# Side-chain replacements in a minibinder against NadR

The target was the transcription repressor NadR from Acidaminococcus.

Target sequence: MINRERREKILEILQNSTEPISGLKLSRLLNVTRQIIVGDIAILRSGGHPIISSARGYLLQNIMGPKGCGRCIACKGKNLDSKELQDEMYAVVDNGGMISEMNLKSSIYGDIQIKMEIHSRRDAQQYLEQVRQTGFPFITVVTGGLHSLYVQTHNEEELRAIKKCLDELGLLDENCELE

Starting binder sequence: SAREQVKQNAKVFVKMLKEFAKTNPKSKKFYEKFFKGMSEEEMEEQAYEFFLAHFPGEKRAVEEEEEEEEEEN

Backbone model:
């Protein structure tokens, strides 16, 4: 594997992870020594990638993009109103997540991909108020509530907390684990 | 591409909206205000503009793609 290709794969792995990944785990996944991984991380950092080193491993800070980076959480709305969507977005941001996209998927109609950047309660409130000013339903009404959130988290614990909160609200789809 | 994704969103949205407007008061109100009386193509064009006008993230993504295309040409 060429050094550039290996570094691209490291970025891919970090982009798709919600937890720090150890240098040992990266070395196993890429079949190279841990020393090579350390060197690759250093090169990626000098290239401007915001990789955080911690006792638990490496994490890409703010790894979000419209390309589907991060984790996908399948959701199902019940009331399909602004309070429900606010509670859903708060469940994500209050537990350390960021929403990069909402996907409305239906086997009958296809899907709708809506780019977002919801980092905080303020972002969620601004988005919801902007949609509310149109005088129309939130777009999830169109699929009867079925949708996915593409979220970025720092680790698996944050993802579990988000899913738990969504489940307690009754908004987590039973097929979420099939991401 | 971002432009193609918004176009696909618009096509799917028109199909869903027409069906749900039959039974959902909120969807019916939206349909009547913005889409009633239009051809299928007109509805898709209106939906495309609606996504750009009311969802700034979609508009920004399309504008960034258009800037990249101009640089290629």
């Amino acid at each position: 594997m060429i050094n550039r290709e290996r570094r691209e794969k490291i970025l891919e792995i970090l982009q798709n992870s919600t937890e720090p990944i150890s240098g040992l785990k990266l070395s196993r996944l890429l079949n190279v020594t841990r020393q090579i991984i350390v060197g690759d991380i250093a090169i990626l950092r000098s290239g401007g990638h915001p990789i955080i080193s911690s006792a638990r491993g490496y994490l890409l800070q703010n790894i979000m993009g419209p390309k589907g980076c991060g984790r996908c959480i399948a959701c199902k709305g019940k009331n399909l109103d602004s309070k429900e969507l606010q509670d859903e977005m708060y469940a994500v941001v209050d537990n350390g997540g960021m929403i990069s996209e909402m996907n409305l998927k239906s086997s009958i109609y296809g899907d709708i991909q809506i780019k977002m950047e919801i980092h905080s309660r303020r972002d969620a409130q601004q988005y919801l108020e902007q949609v509310r000013q149109t005088g129309f339903p939130f777009i999830t009404v169109v699929t009867g509530g079925l949708h996915s959130l593409y979220v970025q988290t720092h680790n698996e614990e944050e993802l579990r907390a988000i899913k738990k909160c969504l489940d307690e609200l009754g908004l987590l789809d039973e097929n979420c684990e099939l991401e | 591409s971002a432009r193609e994704q918004v176009k696909q969103n618009a096509k799917v949205f028109v199909k869903m909206l027409k069906e749900f407007a039959k039974t959902n008061p909120k969807s019916k109100k939206f349909y009547e205000k913005f889409f009633k009386g239009m051809s299928e193509e007109e509805m898709e064009e209106q939906a495309y503009e609606f996504f750009l006008a009311h969802f700034p993230g979609e508009k920004r993504a399309v504008e960034e793609e258009e800037e990249e295309e101009e640089e290629e040409n």

All structures and outcomes described here were predicted computationally rather than measured, and real binding may differ.

## 1. Binder position 57

The first mutant carried alanine in place of Gly57, which was predicted to improve binding. Glycine, in the binder's fourth helix, had made no lasting contact, whereas alanine packed against target Lys115, Met116 and Glu117, and binder Arg60 gained a salt bridge to Glu117. The methyl group probably supplied packing surface while steadying the helix. This mutant became the parent sequence.

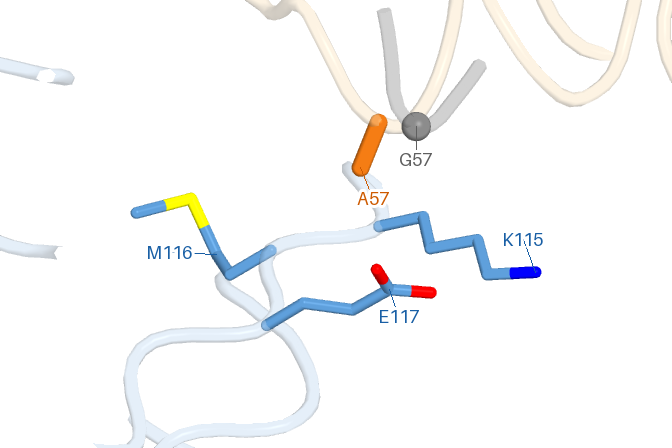
Alanine in place of Gly57 beside target Lys115, Met116 and Glu117, with the old residue in gray, the new in orange and target residues in blue. Throughout, dashed lines are the polar contacts of just the one model drawn; the text follows the consensus of the predictions, so the two can differ.

## 2. Binder positions 16, 17, 51 and 54

Given tyrosine in place of Met16, Leu17 and His54, and valine in place of Phe51, predicted binding dropped. Tyr16 formed hydrogen bonds to the target backbone at Leu104 and Gly110, as did Tyr54 at Pro137. However, position 17 lost target Val142, and position 51 lost target Ile112, Ile114 and Ile139. The lost hydrophobic packing may have outweighed the new bonds, and the parent sequence was retained.

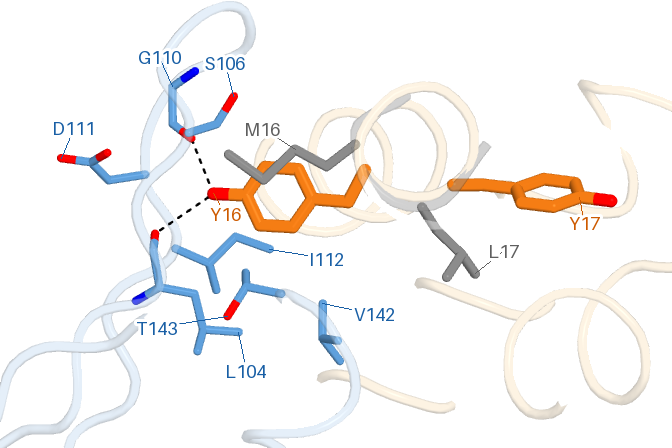
Tyrosine in place of Met16 and Leu17 near target Leu104, Gly110 and Val142, with the old binder laid onto the new pose.

## 3. Binder positions 50 and 53

Relative to the parent sequence, a mutant with methionine in place of Phe50 and leucine in place of Ala53 was predicted to bind better. In the third helix, Met50 preserved the contact with target Phe136, while Leu53 rested against target Thr134, which alanine had only grazed. Leucine's longer reach was a plausible cause, although neither replacement was tested alone. Both were carried forward.

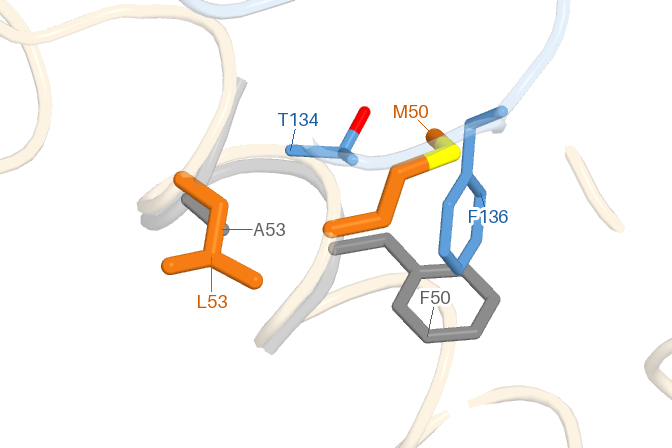
Methionine in place of Phe50 and leucine in place of Ala53 beside target Thr134 and Phe136, with the old binder laid onto the new pose.

## 4. Binder position 57

For the mutant with glycine in place of Ala57, binding was expected to be weaker than that of the parent sequence. The reversion removed the packing against target Lys115, Met116 and Glu117, and binder Val12 and Phe20 also lost contacts. This supported the value of the methyl group in a second background, and alanine was kept.

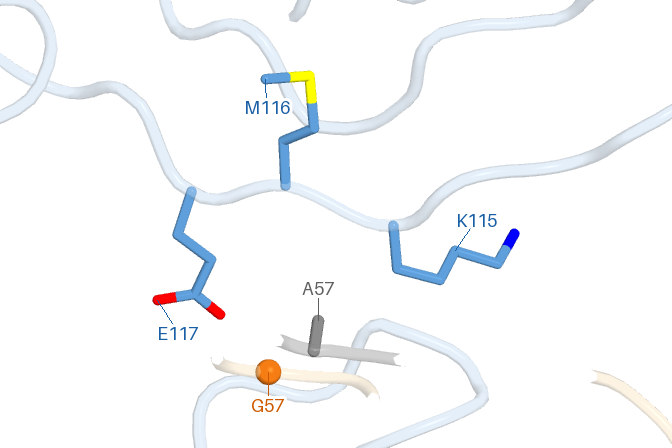
Glycine in place of Ala57 beside target Lys115, Met116 and Glu117.

## 5. Binder positions 13, 30, 54 and 55

After receiving leucine in place of Phe13, methionine in place of Phe30, tryptophan in place of His54 and lysine in place of Phe55, the binder was predicted to hold the target more loosely. Its pose shifted: Leu13 did not reach target Ile139, Trp54 bonded to the backbone of target Pro137 instead of Thr134, and Lys55 lost target Tyr127. No single replacement could be blamed, and none was kept.

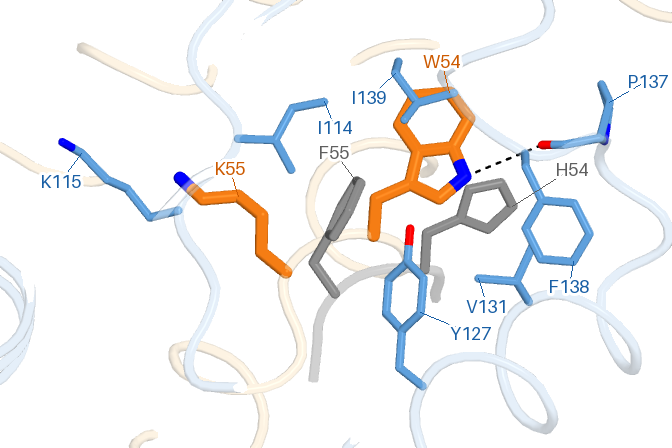
Tryptophan in place of His54 and lysine in place of Phe55 near target Ile114, Tyr127 and Pro137, with the old binder laid onto the new pose.

## 6. Binder positions 55 and 68

With leucine in place of Phe55 and tryptophan in place of Glu68, the mutant was modelled as a far inferior binder and was set aside. Leu55 still touched target Ile114 and Tyr127, and Trp68 reached target Arg34, where glutamate had lacked a stable partner. Contacts along the first helix were both gained and lost. These changes did not readily explain so large a decline.

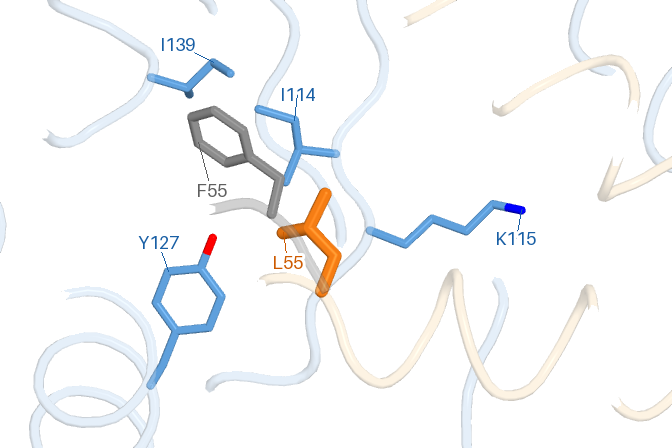
Leucine in place of Phe55 among target Ile114, Lys115, Tyr127 and Ile139.

## 7. Binder position 9

This mutant carried arginine in place of Asn9, which was predicted to worsen binding greatly. Asparagine had packed against target Ile112 and hydrogen-bonded to the backbone of target Gln113, whereas arginine only brushed them. A short amide probably suited the distance to this strand in a way that a long, charged side chain could not. Asn9 was retained.

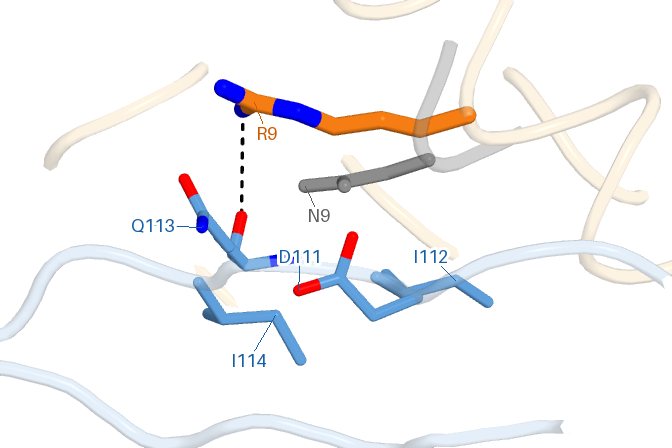
Arginine in place of Asn9 beside target Asp111, Ile112, Gln113 and Ile114.

## 8. Binder positions 19, 30, 58 and 59

Given histidine in place of Glu19, methionine in place of Phe30, glutamine in place of Glu58 and arginine in place of Lys59, computed binding rose. His19 packed against and hydrogen-bonded to target Tyr109, which glutamate had scarcely reached. Met30 kept target Pro137 but lost Phe136, Gln58 preserved the bond to the backbone of target Lys115, and Arg59 grazed target Gln130. Their contributions could not be separated, and all four entered the parent sequence.

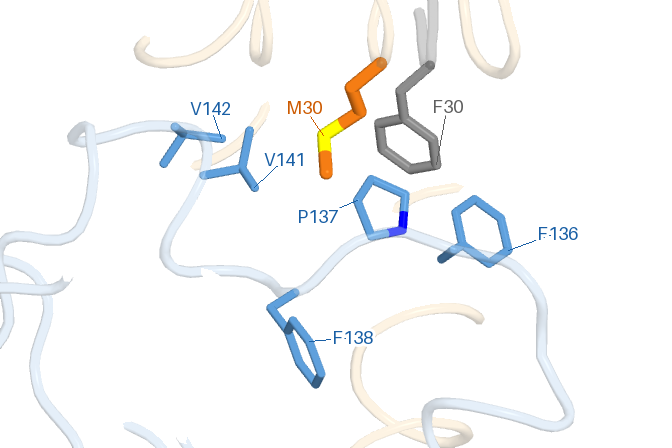
Methionine in place of Phe30 near target Phe136, Pro137 and Val141.

## 9. Binder positions 55 and 59

Relative to the parent sequence, a mutant with aspartate in place of Phe55 and methionine in place of Arg59 was predicted to bind worse, and was not kept. Asp55 gave up the ring's packing against target Ile114, Met116 and Tyr127, nearby binder Ala57 lost its contacts, and Met59 found no stable partner. A small, charged group was probably a poor match for this hydrophobic patch.

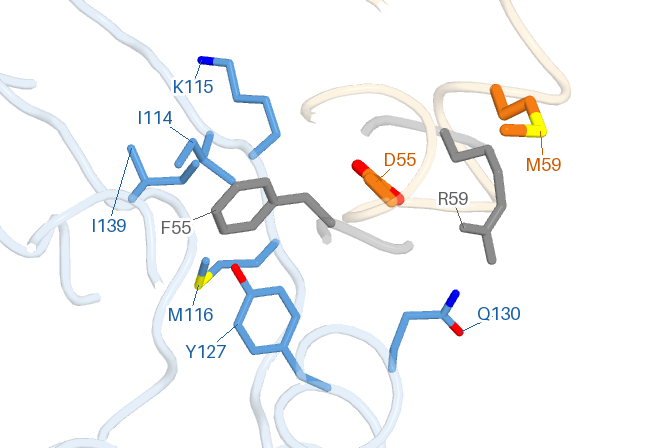
Aspartate in place of Phe55 and methionine in place of Arg59 near target Ile114, Met116, Tyr127 and Gln130.

## 10. Binder position 54

For the mutant with glutamine in place of His54, expected binding was on par with the parent sequence. Histidine had contacted target Val131, Thr134 and Phe136, with a hydrogen bond to Thr134. Glutamine kept Val131 and bonded to the backbone of target Pro137, so one polar contact apparently compensated for another. Histidine remained.

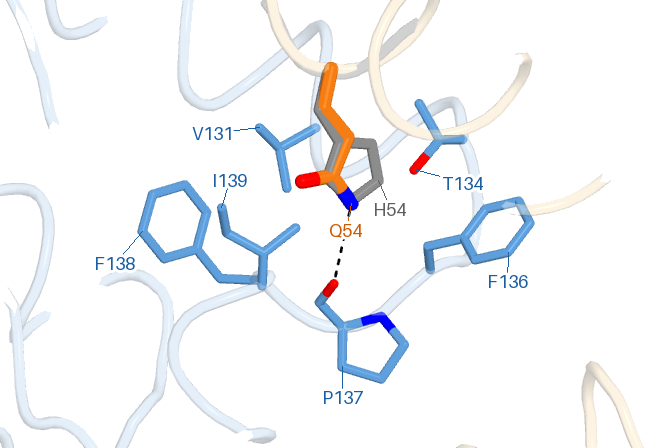
Glutamine in place of His54 among target Val131, Thr134, Phe136 and Pro137.

## 11. Binder positions 13, 51, 57 and 60

After receiving arginine in place of Phe13, leucine in place of Phe51, methionine in place of Ala57 and tyrosine in place of Arg60, the binder was predicted to hold the target far more loosely. It could not be placed reliably, so its contacts were unknown. Both phenylalanines had packed against target Ile112, and Arg60 had paired with target Glu117. Charge in a hydrophobic patch and removal of the salt bridge were possible causes. The mutant was discarded.

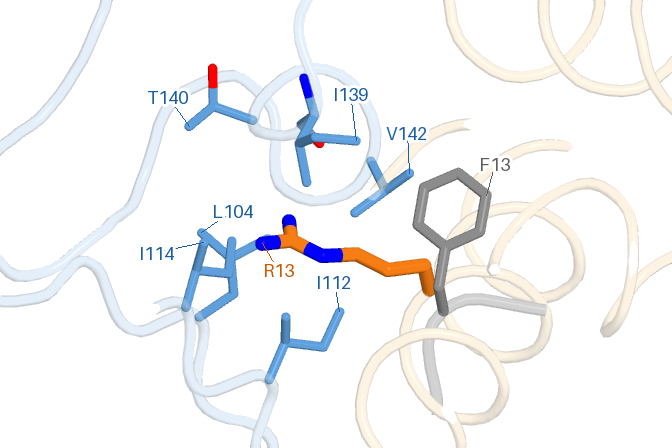
Arginine in place of Phe13 near target Ile112, Ile139 and Val142, with the mutant laid onto the earlier design's pose.

## 12. Binder position 34

With tyrosine in place of Phe34, the mutant was modelled as an equivalent binder. Either ring packed against target Gly135, Phe136 and Pro137, and tyrosine added a hydrogen bond to the Gly135 backbone. That bond may only have repaid the cost of taking the hydroxyl out of water. The parent sequence was unchanged.

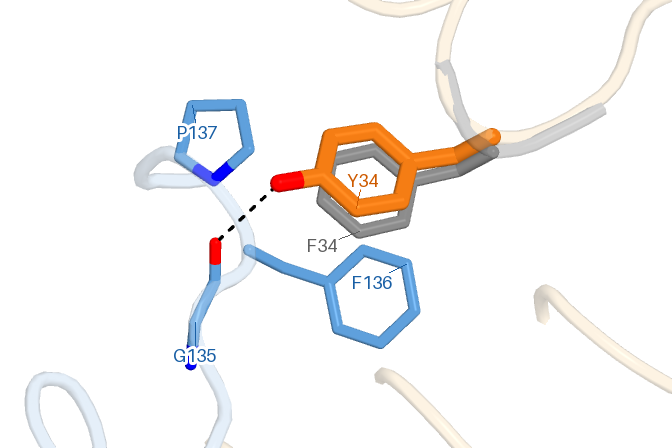
Tyrosine in place of Phe34 beside target Gly135, Phe136 and Pro137.

## 13. Binder positions 53 and 58

This mutant carried threonine in place of Leu53 and isoleucine in place of Gln58, which together were predicted to worsen binding greatly. Thr53 hardly reached target Thr134, and Ile58 lay against target Ile114 without the hydrogen bond to the Lys115 backbone. Besides these losses, both new residues were β-branched and may have unsettled their helices. Neither was adopted.

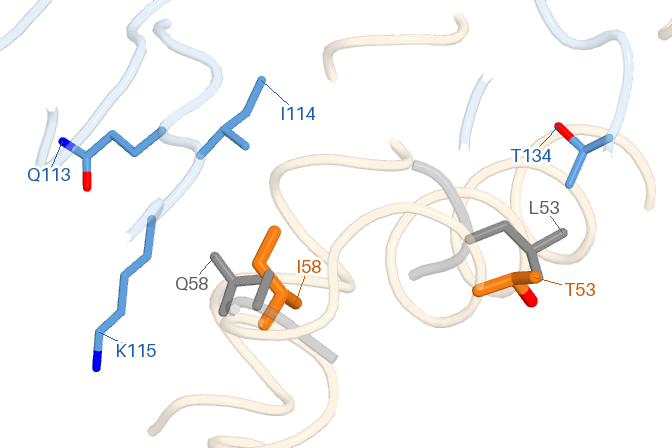
Isoleucine in place of Gln58 and threonine in place of Leu53 near target Ile114, Lys115 and Thr134.

## 14. Binder positions 16, 24, 34 and 53

Given glutamine in place of Met16, serine in place of Asn24, aspartate in place of Phe34 and tyrosine in place of Leu53, predicted binding dropped steeply. No dependable model of the complex emerged. Met16 had covered target Ser106, Tyr109 and Val142, and Phe34 the target loop around Phe136, so making both polar may have disrupted separate parts of the interface. The parent sequence stood.

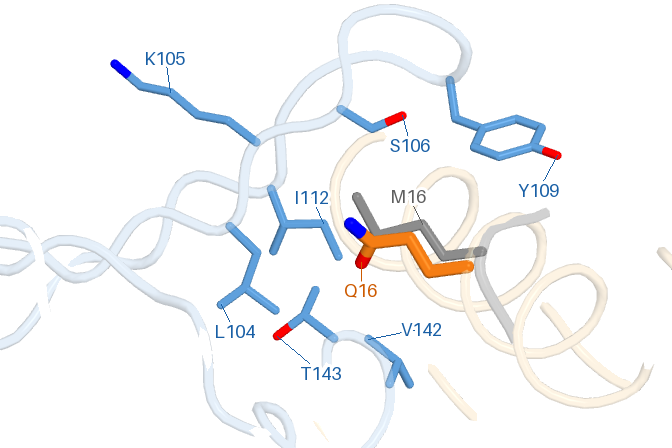
Glutamine in place of Met16 near target Ser106, Tyr109 and Val142, with the mutant laid onto the earlier design's pose.

## 15. Binder position 2

Relative to the parent sequence, a mutant with tyrosine in place of Ala2 was predicted to bind about the same. Alanine had made no persistent contact, whereas tyrosine reached target Lys115, as did binder Ala61. Extra packing against a flexible lysine perhaps offered little, and the replacement was not carried forward.

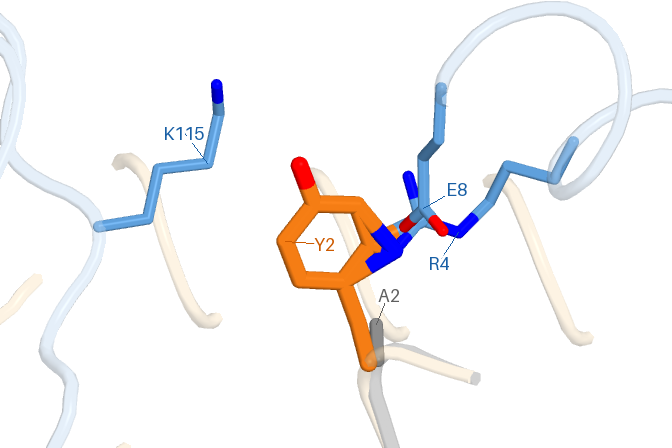
Tyrosine in place of Ala2 near target Arg4, Glu8 and Lys115, with the old binder laid onto the new pose.

## 16. Binder positions 17, 46, 53 and 57

For the mutant with valine in place of Leu17, leucine in place of Gln46, threonine in place of Leu53 and glutamine in place of Ala57, binding was expected to be far weaker. Val17 and Thr53 kept their target partners, but Leu46 lost target Phe136 and Gln57 lost target Lys115. Binder Gln58 also lost its bond to the Lys115 backbone, possibly displaced by its larger neighbour. The cause was not isolated, and the mutant was dropped.

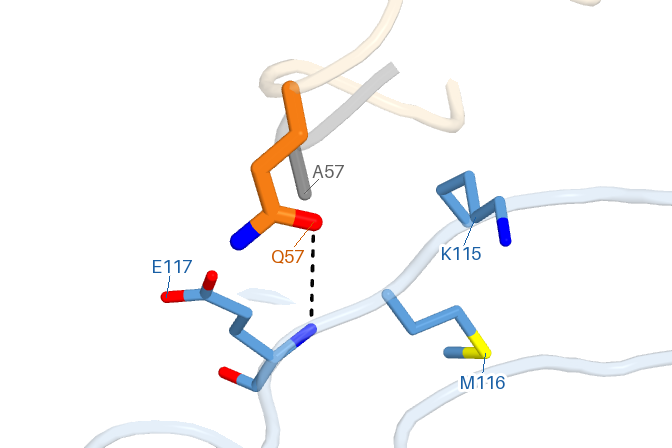
Glutamine in place of Ala57 beside target Lys115, Met116 and Glu117.

## 17. Binder position 20

After receiving alanine in place of Phe20, the binder was predicted to hold the target more tightly than the parent sequence did. The ring had only skimmed target Val142, whereas alanine packed against it. The smaller residue may have let the first helix settle more comfortably, even though binder His19 lost its hydrogen bond to target Tyr109. Ala20 joined the parent sequence.

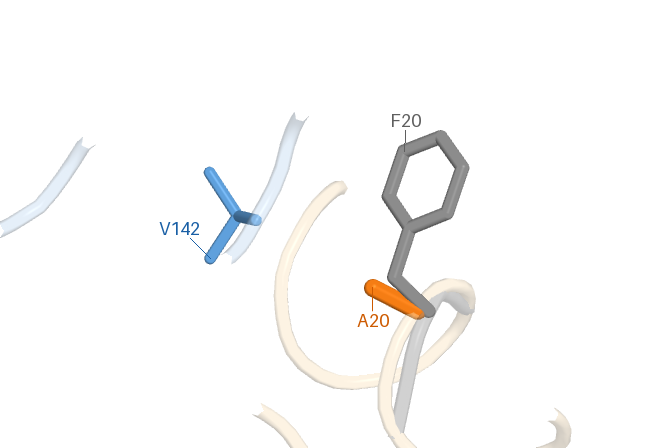
Alanine in place of Phe20 beside target Val142, with the old binder laid onto the new pose.

## 18. Binder position 54

With glutamine in place of His54 in this new background, the mutant was again modelled as an equivalent binder. Glutamine kept target Val131 and exchanged the contacts with target Thr134 and Phe136 for a bond to the Pro137 backbone. The site appeared to accept either arrangement, and histidine was retained.

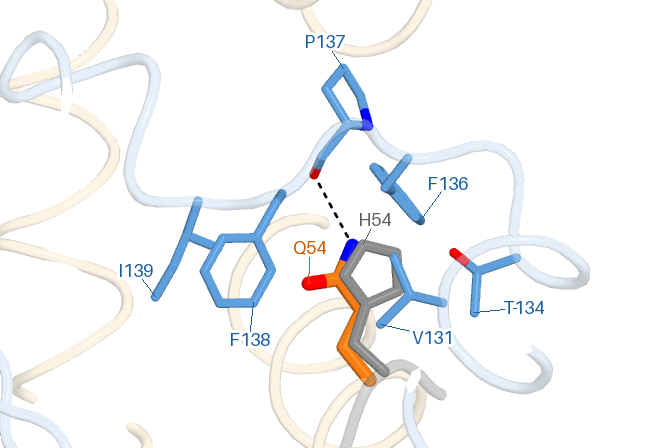
Glutamine in place of His54 near target Val131, Thr134, Phe136 and Pro137.

## The resulting design and the preferences of NadR

The best design was mutant 17, which was predicted to bind far better than the starting sequence. It carried the replacements His19, Ala20, Met30, Met50, Leu53, Ala57, Gln58 and Arg59.

Final binder sequence: SAREQVKQNAKVFVKMLKHAAKTNPKSKKMYEKFFKGMSEEEMEEQAYEMFLLHFPAQRRAVEEEEEEEEEEN

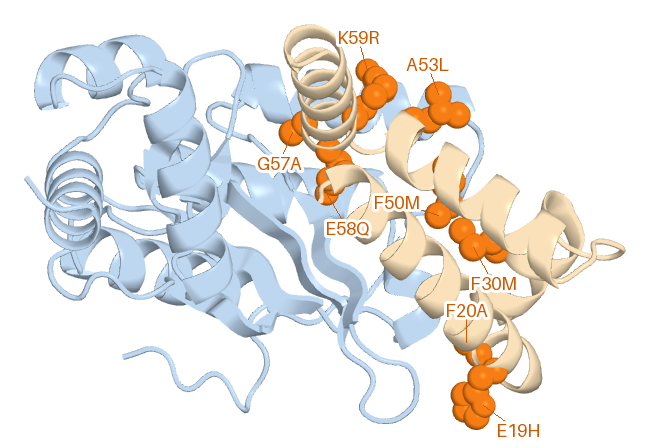
The final complex, with the target in pale blue, the binder in pale orange and side chains that differ from the start as orange spheres.

The predictions favored broad hydrophobic coverage of the target. Binder Val12, Phe13, Met16 and Leu17 together covered target Tyr109, Ile112, Ile139 and Val142, while binder Phe51 and Phe55 met the surface around target Ile114 and Tyr127. Binder Met30, Phe34, Met50 and Leu53 lined the target from Thr134 to Pro137.

Around this core, the predictions favored alanine at binder positions 20 and 57, each supported by a single replacement. They also favored polar groups able to reach the target backbone, most clearly Asn9 and, less certainly, glutamine or glutamate at position 58, alongside an Arg60 salt bridge to target Glu117. Histidine or glutamine served at binder position 54, and phenylalanine or tyrosine at 34.

The clearest choices to avoid were arginine at binder position 9 and glycine at 57. Combined replacements also argued, more tentatively, against polar or smaller residues in the hydrophobic core, β-branched residues at 53 and 58, and long side chains at 57. An added contact or hydrogen bond did not by itself ensure better predicted binding.